User: The target is a YunC family protein from Desulfonatronospira sp.

Target sequence: MEECGQVIIDGKTYRYVDFPTPRTKLLVIRGGKGILGCGYFNMSVAEKIDEALAIVRGVQSVEDMLEAEVRKVSPAARELGVTPGMTGRQAMQLMA

Starting nanobody sequence: QVQLQESGGGLVQPGGSLRLSCAASGSTSSIRNMGWYRQVPGKERELVATINTDGETGFADSARGRFTISRGNAKNTVYLQMNNLKPEDTAVYYCWSLGRGRLSPPTWGQGTQVTVSS

Structure prediction before any mutation:
Amino acid sequence: MEECGQVIIDGKTYRYVDFPTPRTKLLVIRGGKGILGCGYFNMSVAEKIDEALAIVRGVQSVEDMLEAEVRKVSPAARELGVTPGMTGRQAMQLMA
Amino acid sequence: QVQLQESGGGLVQPGGSLRLSCAASGSTSSIRNMGWYRQVPGKERELVATINTDGETGFADSARGRFTISRGNAKNTVYLQMNNLKPEDTAVYYCWSLGRGRLSPPTWGQGTQVTVSS
């Protein structure tokens, strides 16, 4: 997929998807223990499958996601220490 | 325009406890999240603990179960209670704060040394 790439966060390499839609983008960064997703991600699905998910909103790039405020956090991500109000970068560090 | 002042670092024996304090001043009503990082020389700063305005807390694996974080009554001070300290907890501990809005970068304190040694 041409809209896949890699980003380095604190010396570790993570894969991401940056896929344009007609109106916006579908963005996700994959950590070792969970994912940082854009507003398209469904928290109820993450809860059902026990996925560690943190959601940021209003983002147009992977760089935006790292600086954005985490708005929603699945139960599995909370067990890793992720809370609303932190940055996406901090969430990725905890879900590394 | 937020300023952070840490205190409470020092030398402690393994198994001991320390309580770090961080007092925020300036434009403190804009703070949405506060917490602590630590840094061992030659390594990257690592997140230790966070607390948001609703009082929800988060901890890195290295701190979970041994450290607690709380806010003072006025919510401009945060405390990191560190129990059962180990030599690997030796580091400079930095307070940080994160403001509301996309143009509010984090603010860092100057750091306080914690040394755990027998």

The structures and effects on binding discussed here are computed, not measured, and reflect how a structure prediction model judges each interface.

Numbering the nanobody sequentially, what do N52W and G58Q do together?

Expert: The predicted effect is negative. In CDR2, Asn52 hydrogen-bonds to the backbone of the target's Pro84, while Gly58 grazes the target's Gly81 and Thr83. The variant has no reliable docked position. Both replacements are larger and could crowd this target loop, but their effects cannot be separated. The starting design remains the running best.

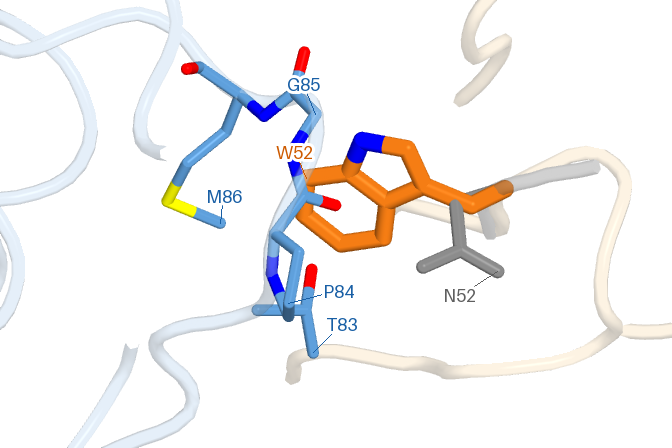
N52W, overlaid on the earlier pose near target Thr83 to Met86, with the old side chain gray, the new one orange and target residues blue. These views use one predicted model apiece and draw its polar contacts as dashes; only those that persist from model to model count as bonds in the text.

User: What about R32L, N52M, W96H and L98F?

Expert: Together they have a negative predicted effect. Arg32 in CDR1 forms a salt bridge with the target's Glu69 and a hydrogen bond to the target's Gly85 backbone. In CDR3, Trp96 and Leu98 rest against target Gln90 and Thr87, respectively. Leucine and methionine cannot reproduce the side-chain bonds of Arg32 and Asn52, and histidine offers less surface than tryptophan. The model cannot place this variant with confidence, and no single substitution can be blamed.

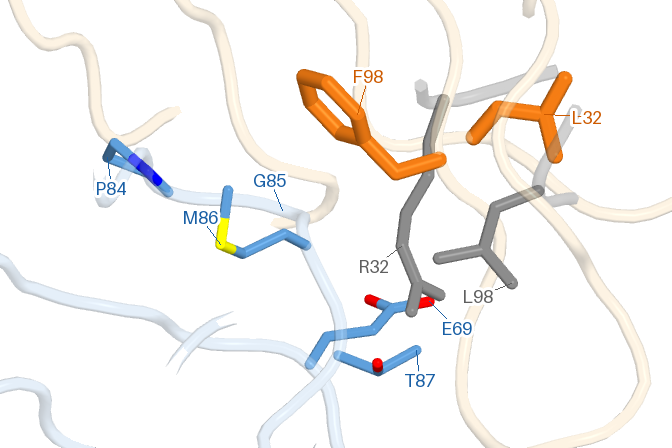
L98F and R32L beside target Glu69 and Pro84 to Thr87.

User: And R32P, T57V, F59D and L98F?

Expert: This candidate's predicted effect is negative, and its binding mode is unresolved. In CDR2, Thr57 brushes the target's Thr83, and Phe59 lightly meets target Leu80, Gly81 and Leu94. Aspartate would bring a charge to that greasy patch, while proline removes Arg32's salt bridge and constrains CDR1. Either could contribute.

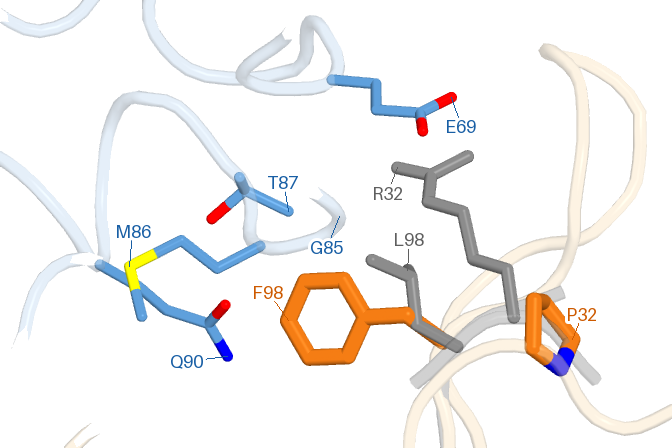
L98F and R32P, overlaid on the earlier pose near target Glu69, Gly85, Met86, Thr87 and Gln90.

User: How does S104Y fare alone?

Expert: It has a negative predicted effect. Ser104 in CDR3 makes no lasting contact with the target, yet with tyrosine there the docking becomes uncertain. The contacts do not explain why.

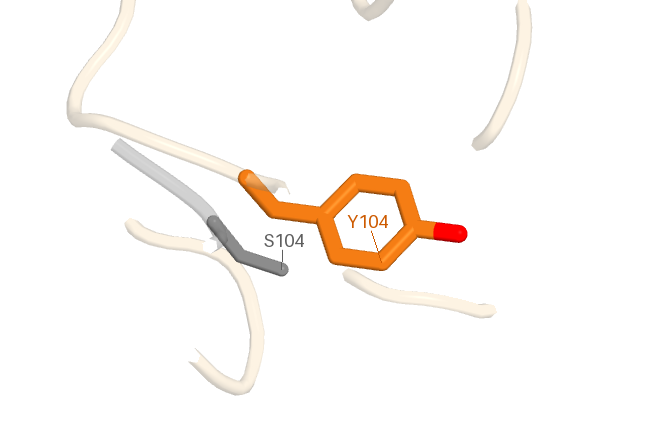
S104Y, with no target residue near enough to draw.

User: What about its neighbor, with P105Y?

Expert: The predicted effect is negative here too. Pro105 has no consistent partner on the target, and the tyrosine variant finds no dependable placement. Removing proline might loosen CDR3, but that is only an inference.

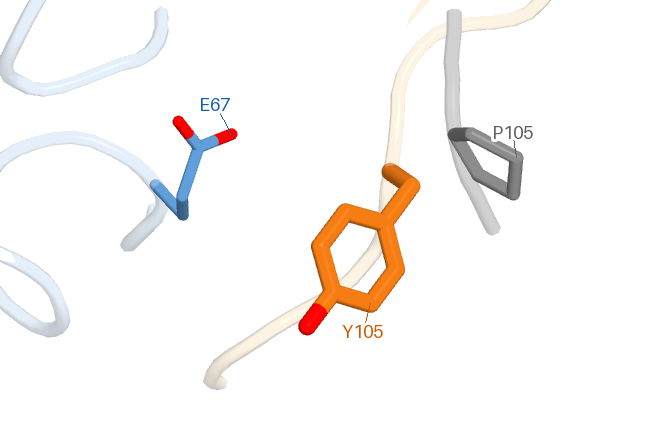
P105Y near the target's Glu67.

User: What does E56Q do?

Expert: The predicted effect is about neutral. Glu56 in CDR2 forms a salt bridge with the target's Arg78. Glutamine, similar in size but uncharged, lies against the target's Thr83 instead, and the backbone of the binder's Thr57 gains a hydrogen bond to that same arginine. The new contacts may offset the lost charge pair. The starting design is still the running best.

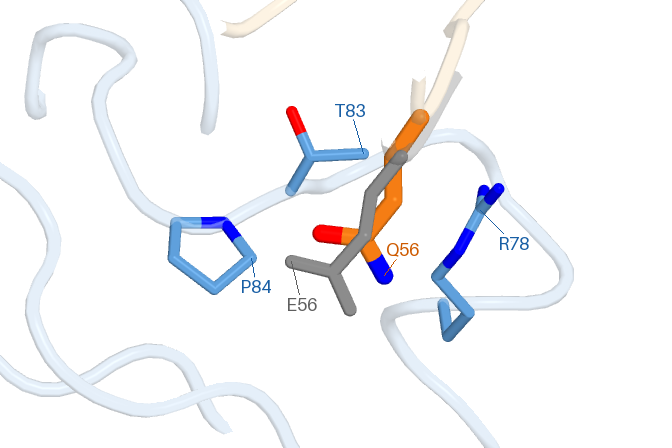
E56Q with target Arg78, Thr83 and Pro84.

User: And R32L by itself?

Expert: Its predicted effect is negative. Leucine cannot supply arginine's salt bridge to target Glu69 or its hydrogen bond to target Gly85, and no clear docking emerges. Those bonds may help hold the starting design in place.

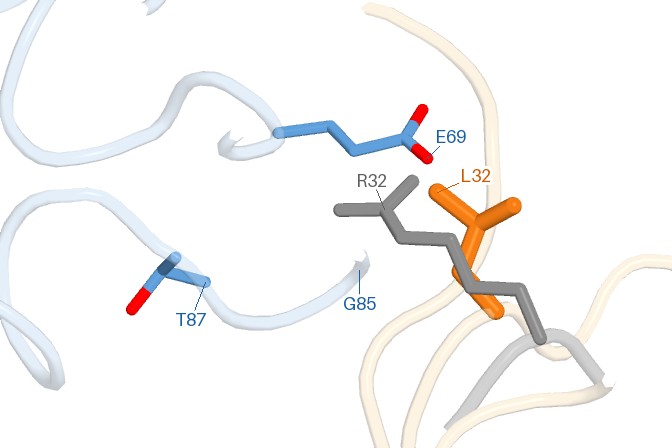
R32L beside target Glu69, Gly85 and Thr87.

User: Suppose the substitutions are N52T, T57Q, G58N and W96H.

Expert: The set has a negative predicted effect, with no trustworthy placement. Threonine may be too short to keep Asn52's bond to target Pro84. Positions 57 and 58 gain bulk where they skim the target's Thr83, and histidine may cover target Gln90 less well than Trp96 does. Which of these matters is unresolved.

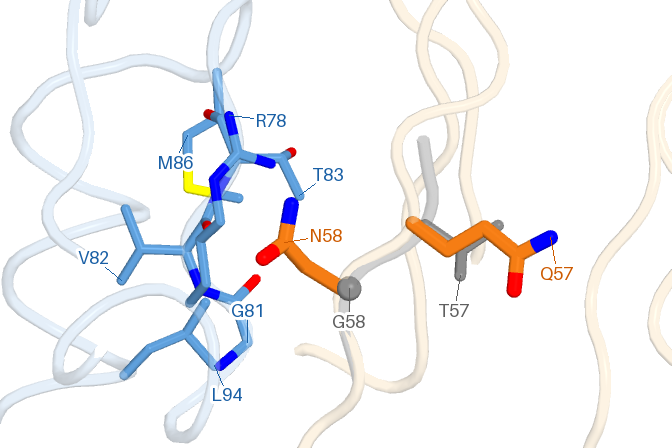
G58N and T57Q, overlaid on the earlier pose near target Arg78, Gly81 to Thr83, Met86 and Leu94.

User: What happens with F59L?

Expert: The predicted effect is positive, and this candidate becomes the running best. Leu59 makes the same glancing contacts as phenylalanine, with target Leu80, Gly81 and Leu94. A smaller hydrophobic side chain may fit more easily there, though the contacts themselves do not explain the gain.

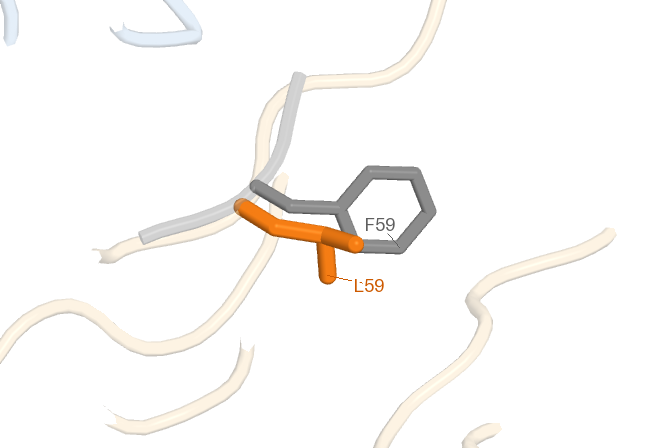
F59L, with no target residue within drawing range.

User: Building on that, what about R32P, N33K, T50I and T57I?

Expert: The predicted effect is strongly negative. In the running best, Arg32 lies against target Glu69 without the earlier salt bridge. Asn33 in CDR1 hydrogen-bonds to the target's Gly85 backbone, Thr50 in CDR2 rests on target Met86, and Thr57 skims target Thr83. A long lysine and bulkier isoleucines might not fit against this loop, but the variant's position is too uncertain to tell.

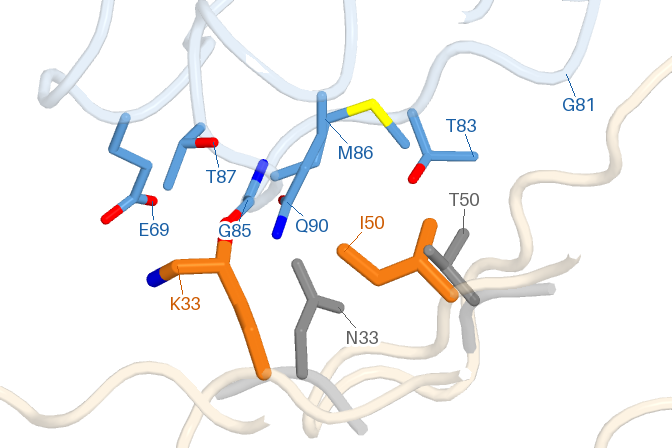
N33K and T50I among target Glu69, Gly81, Thr83, Gly85 to Thr87 and Gln90.

User: What does S104Y do with Leu59 in place?

Expert: It has a large negative predicted effect. As before, the serine has no regular target contact and the tyrosine variant cannot be placed reliably, so the contacts offer no explanation.

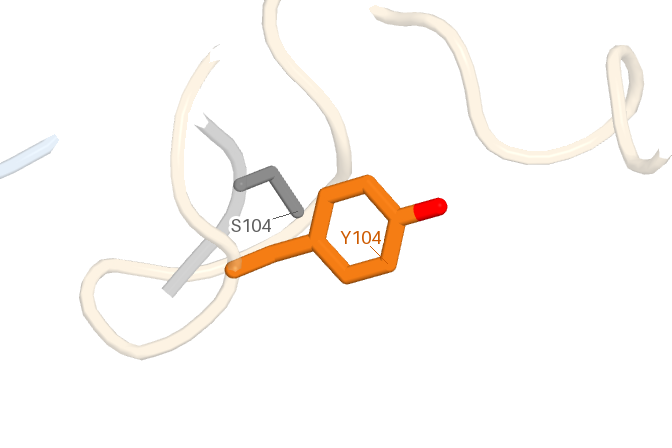
S104Y in the Leu59 design, with no target residue close enough to show.

User: And R32I?

Expert: For this substitution the predicted effect is negative. Arg32's long, positive side chain lies against the target's acidic Glu69, and with the shorter, uncharged isoleucine the docking is unsettled. As with leucine, a hydrophobic replacement alone seems insufficient.

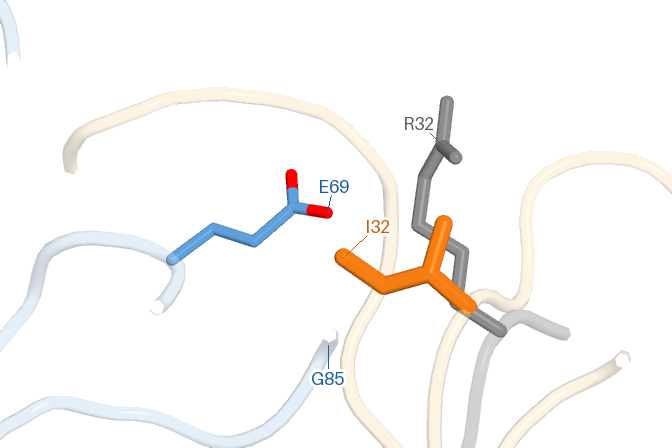
R32I next to target Glu69 and Gly85.

User: How about N52I?

Expert: The predicted effect is strongly negative. Isoleucine's side chain cannot make Asn52's hydrogen bond to the backbone of target Pro84, and the model finds no convincing arrangement. This isolates position 52 and suggests that its small amide matters, consistent with the candidates carrying tryptophan, methionine or threonine there.

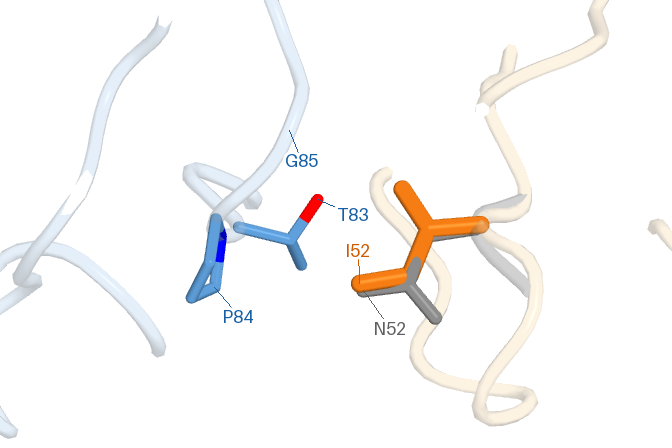
N52I, overlaid on the earlier pose beside target Thr83, Pro84 and Gly85.

User: What comes of R32A, T50N, T57V and L59F?

Expert: A large negative effect is predicted, with no well-defined complex. Alanine removes most of the side chain meeting target Glu69, asparagine puts a more polar group against target Met86, and valine removes a hydroxyl near target Thr83. L59F also undoes the earlier gain, though the loss cannot be divided among them.

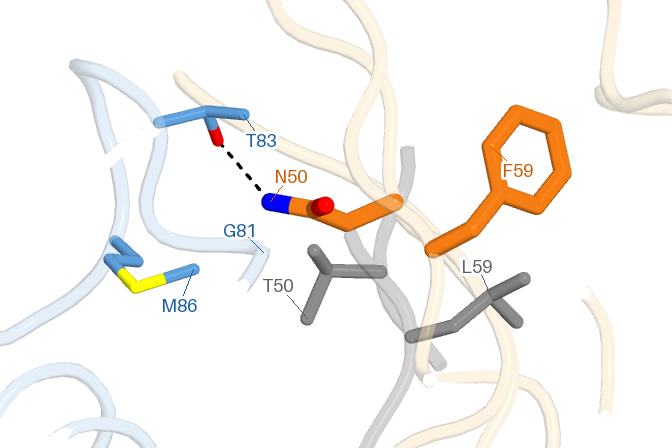
T50N and L59F with target Gly81, Thr83 and Met86.

User: What if R32I, E56Q, L98F and S104Y come together?

Expert: The predicted effect is strongly positive, and all four enter the running best alongside Leu59. Ile32 touches target Gly85 as well as Glu69. Phe98 keeps leucine's contact with target Thr87 and also reaches Glu69. Gln56 gives up the salt bridge to target Arg78 but stays against Thr83, while Tyr104 has no stable target contact. Elsewhere, Asn33 gains contact with target Met86, Trp96 gains contact with target Thr87, and the Thr57 backbone hydrogen-bonds to target Arg78.

Singly, R32I and S104Y have negative predicted effects and E56Q is about neutral, so context matters. Perhaps isoleucine and the larger phenylalanine fit together around the target's Glu69. L98F is never tested alone, however, and it also appears in two losing candidates, so the credit belongs to the combination.

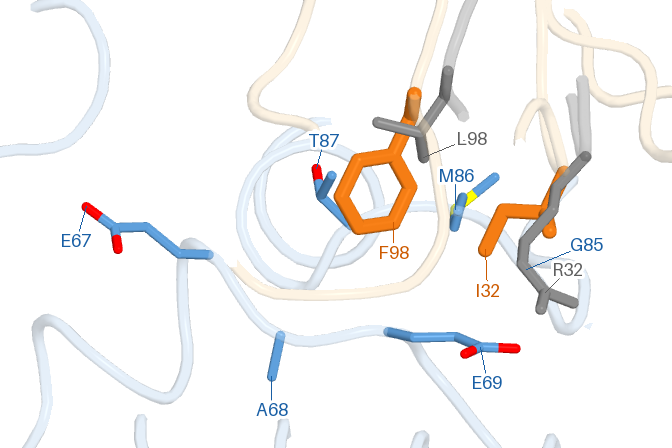
L98F and R32I against target Glu67 to Glu69 and Gly85 to Thr87.

User: From there, what do T50D and G58N do?

Expert: Their predicted effect is strongly negative. Thr50 rests on the target's hydrophobic Met86, where an aspartate could be costly to bury. Gly58 grazes target Gly81 and may have little room for a side chain. The variant does not dock convincingly, and either substitution could be responsible.

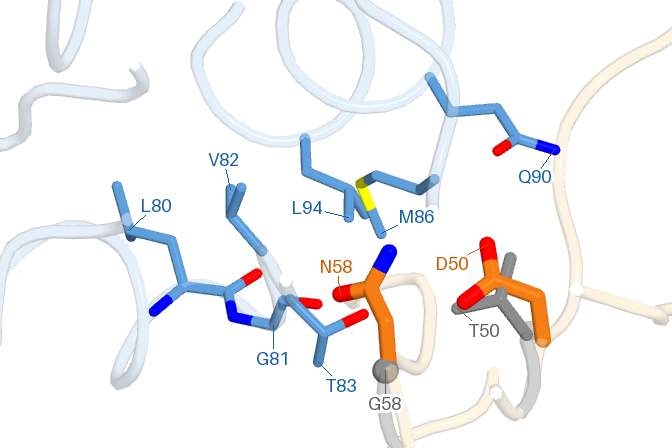
T50D and G58N, overlaid on the earlier pose near target Leu80 to Thr83, Met86, Gln90 and Leu94.

User: And G55D with P105Y?

Expert: The pair has a positive predicted effect and joins the running best. Neither position 55 in CDR2 nor position 105 in CDR3 touches the target consistently, before or after. Tyr104, however, now lies against target Ala68 and Glu69, while Ile32 loses its contact with target Gly85. Replacing the neighboring proline may let Tyr104 swing toward the target. That could explain why P105Y fares differently beside Ser104, but a contribution from Asp55 cannot be excluded.

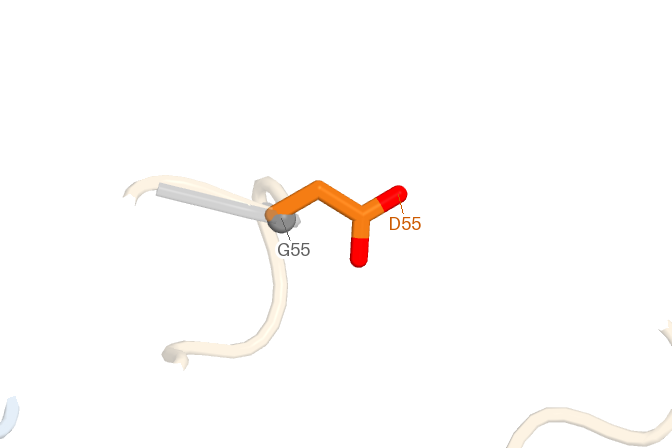
G55D, with no target residue near enough to draw.

User: What does F98Y do?

Expert: Its predicted effect is negative. Phe98 contacts target Glu69, Met86 and Thr87. Tyrosine adds hydrogen bonds to the backbone of target Glu67 and Glu69, but loses the Met86 contact, and Tyr104 no longer meets target Ala68. The hydroxyl may shift the ring, giving up packing that is worth more than the new bonds. Phe98 stays.

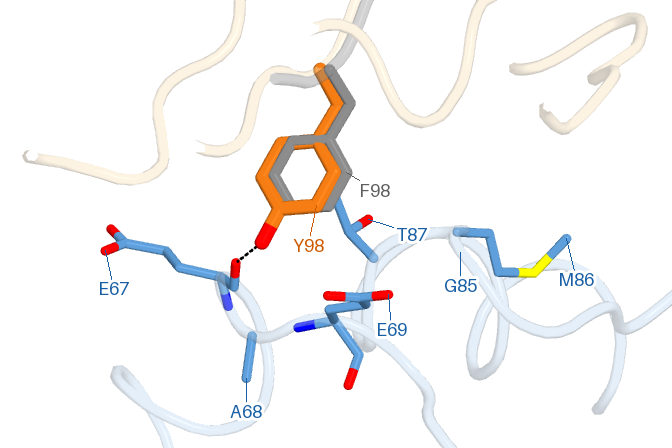
F98Y with target Glu67 to Glu69 and Gly85 to Thr87.

User: Which design is best overall?

Expert: The one carrying R32I, G55D, E56Q, F59L, L98F, S104Y and P105Y. Its predicted binding is far better than the starting design's, although confidence in the modelled interface is only moderate.

Final sequence: QVQLQESGGGLVQPGGSLRLSCAASGSTSSIINMGWYRQVPGKERELVATINTDDQTGLADSARGRFTISRGNAKNTVYLQMNNLKPEDTAVYYCWSFGRGRLYYPTWGQGTQVTVSS

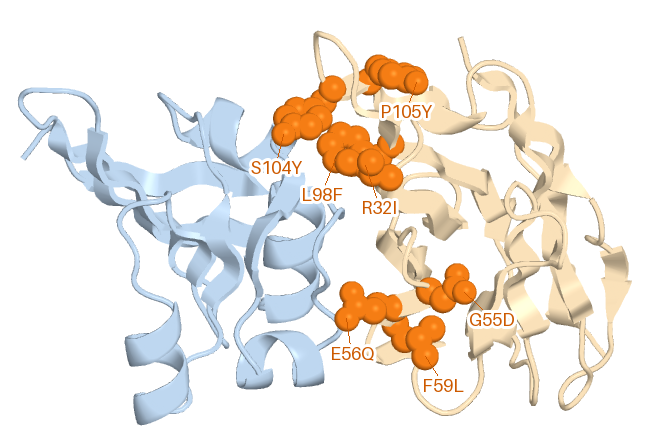
The whole final complex, with the target pale blue, the binder pale orange and side chains that differ from the start as orange spheres.

User: What does this target want from a binder?

Expert: The predictions favor compact side chains along the target loop from Thr83 to Thr87. These are Asn52 for the hydrogen bond to target Pro84, Thr50 against target Met86, and Asn33, which touches target Gly85 and Met86 and now hydrogen-bonds to target Gln90. Position 56 works uncharged, with the Thr57 backbone engaging target Arg78, and leucine is preferred to phenylalanine at 59.

Around the target's strand residue Glu69, they favor Ile32, Phe98 and Tyr104 as a group, with CDR3's Arg100 supplying a salt bridge. Trp96 covers target Thr87 and Gln90. The framework also takes part, though no candidate varies it: Tyr37 hydrogen-bonds to target Gln90, Leu47 meets target Gln90 and Leu94, and Asp61 pairs with target Lys33.

The predictions argue against isoleucine at 52, a hydroxyl on the ring at 98, and introducing Ile32, Tyr104 or Tyr105 in isolation. Replacing Thr50 or Gly58 also looks unfavorable, though that evidence comes only from combined substitutions.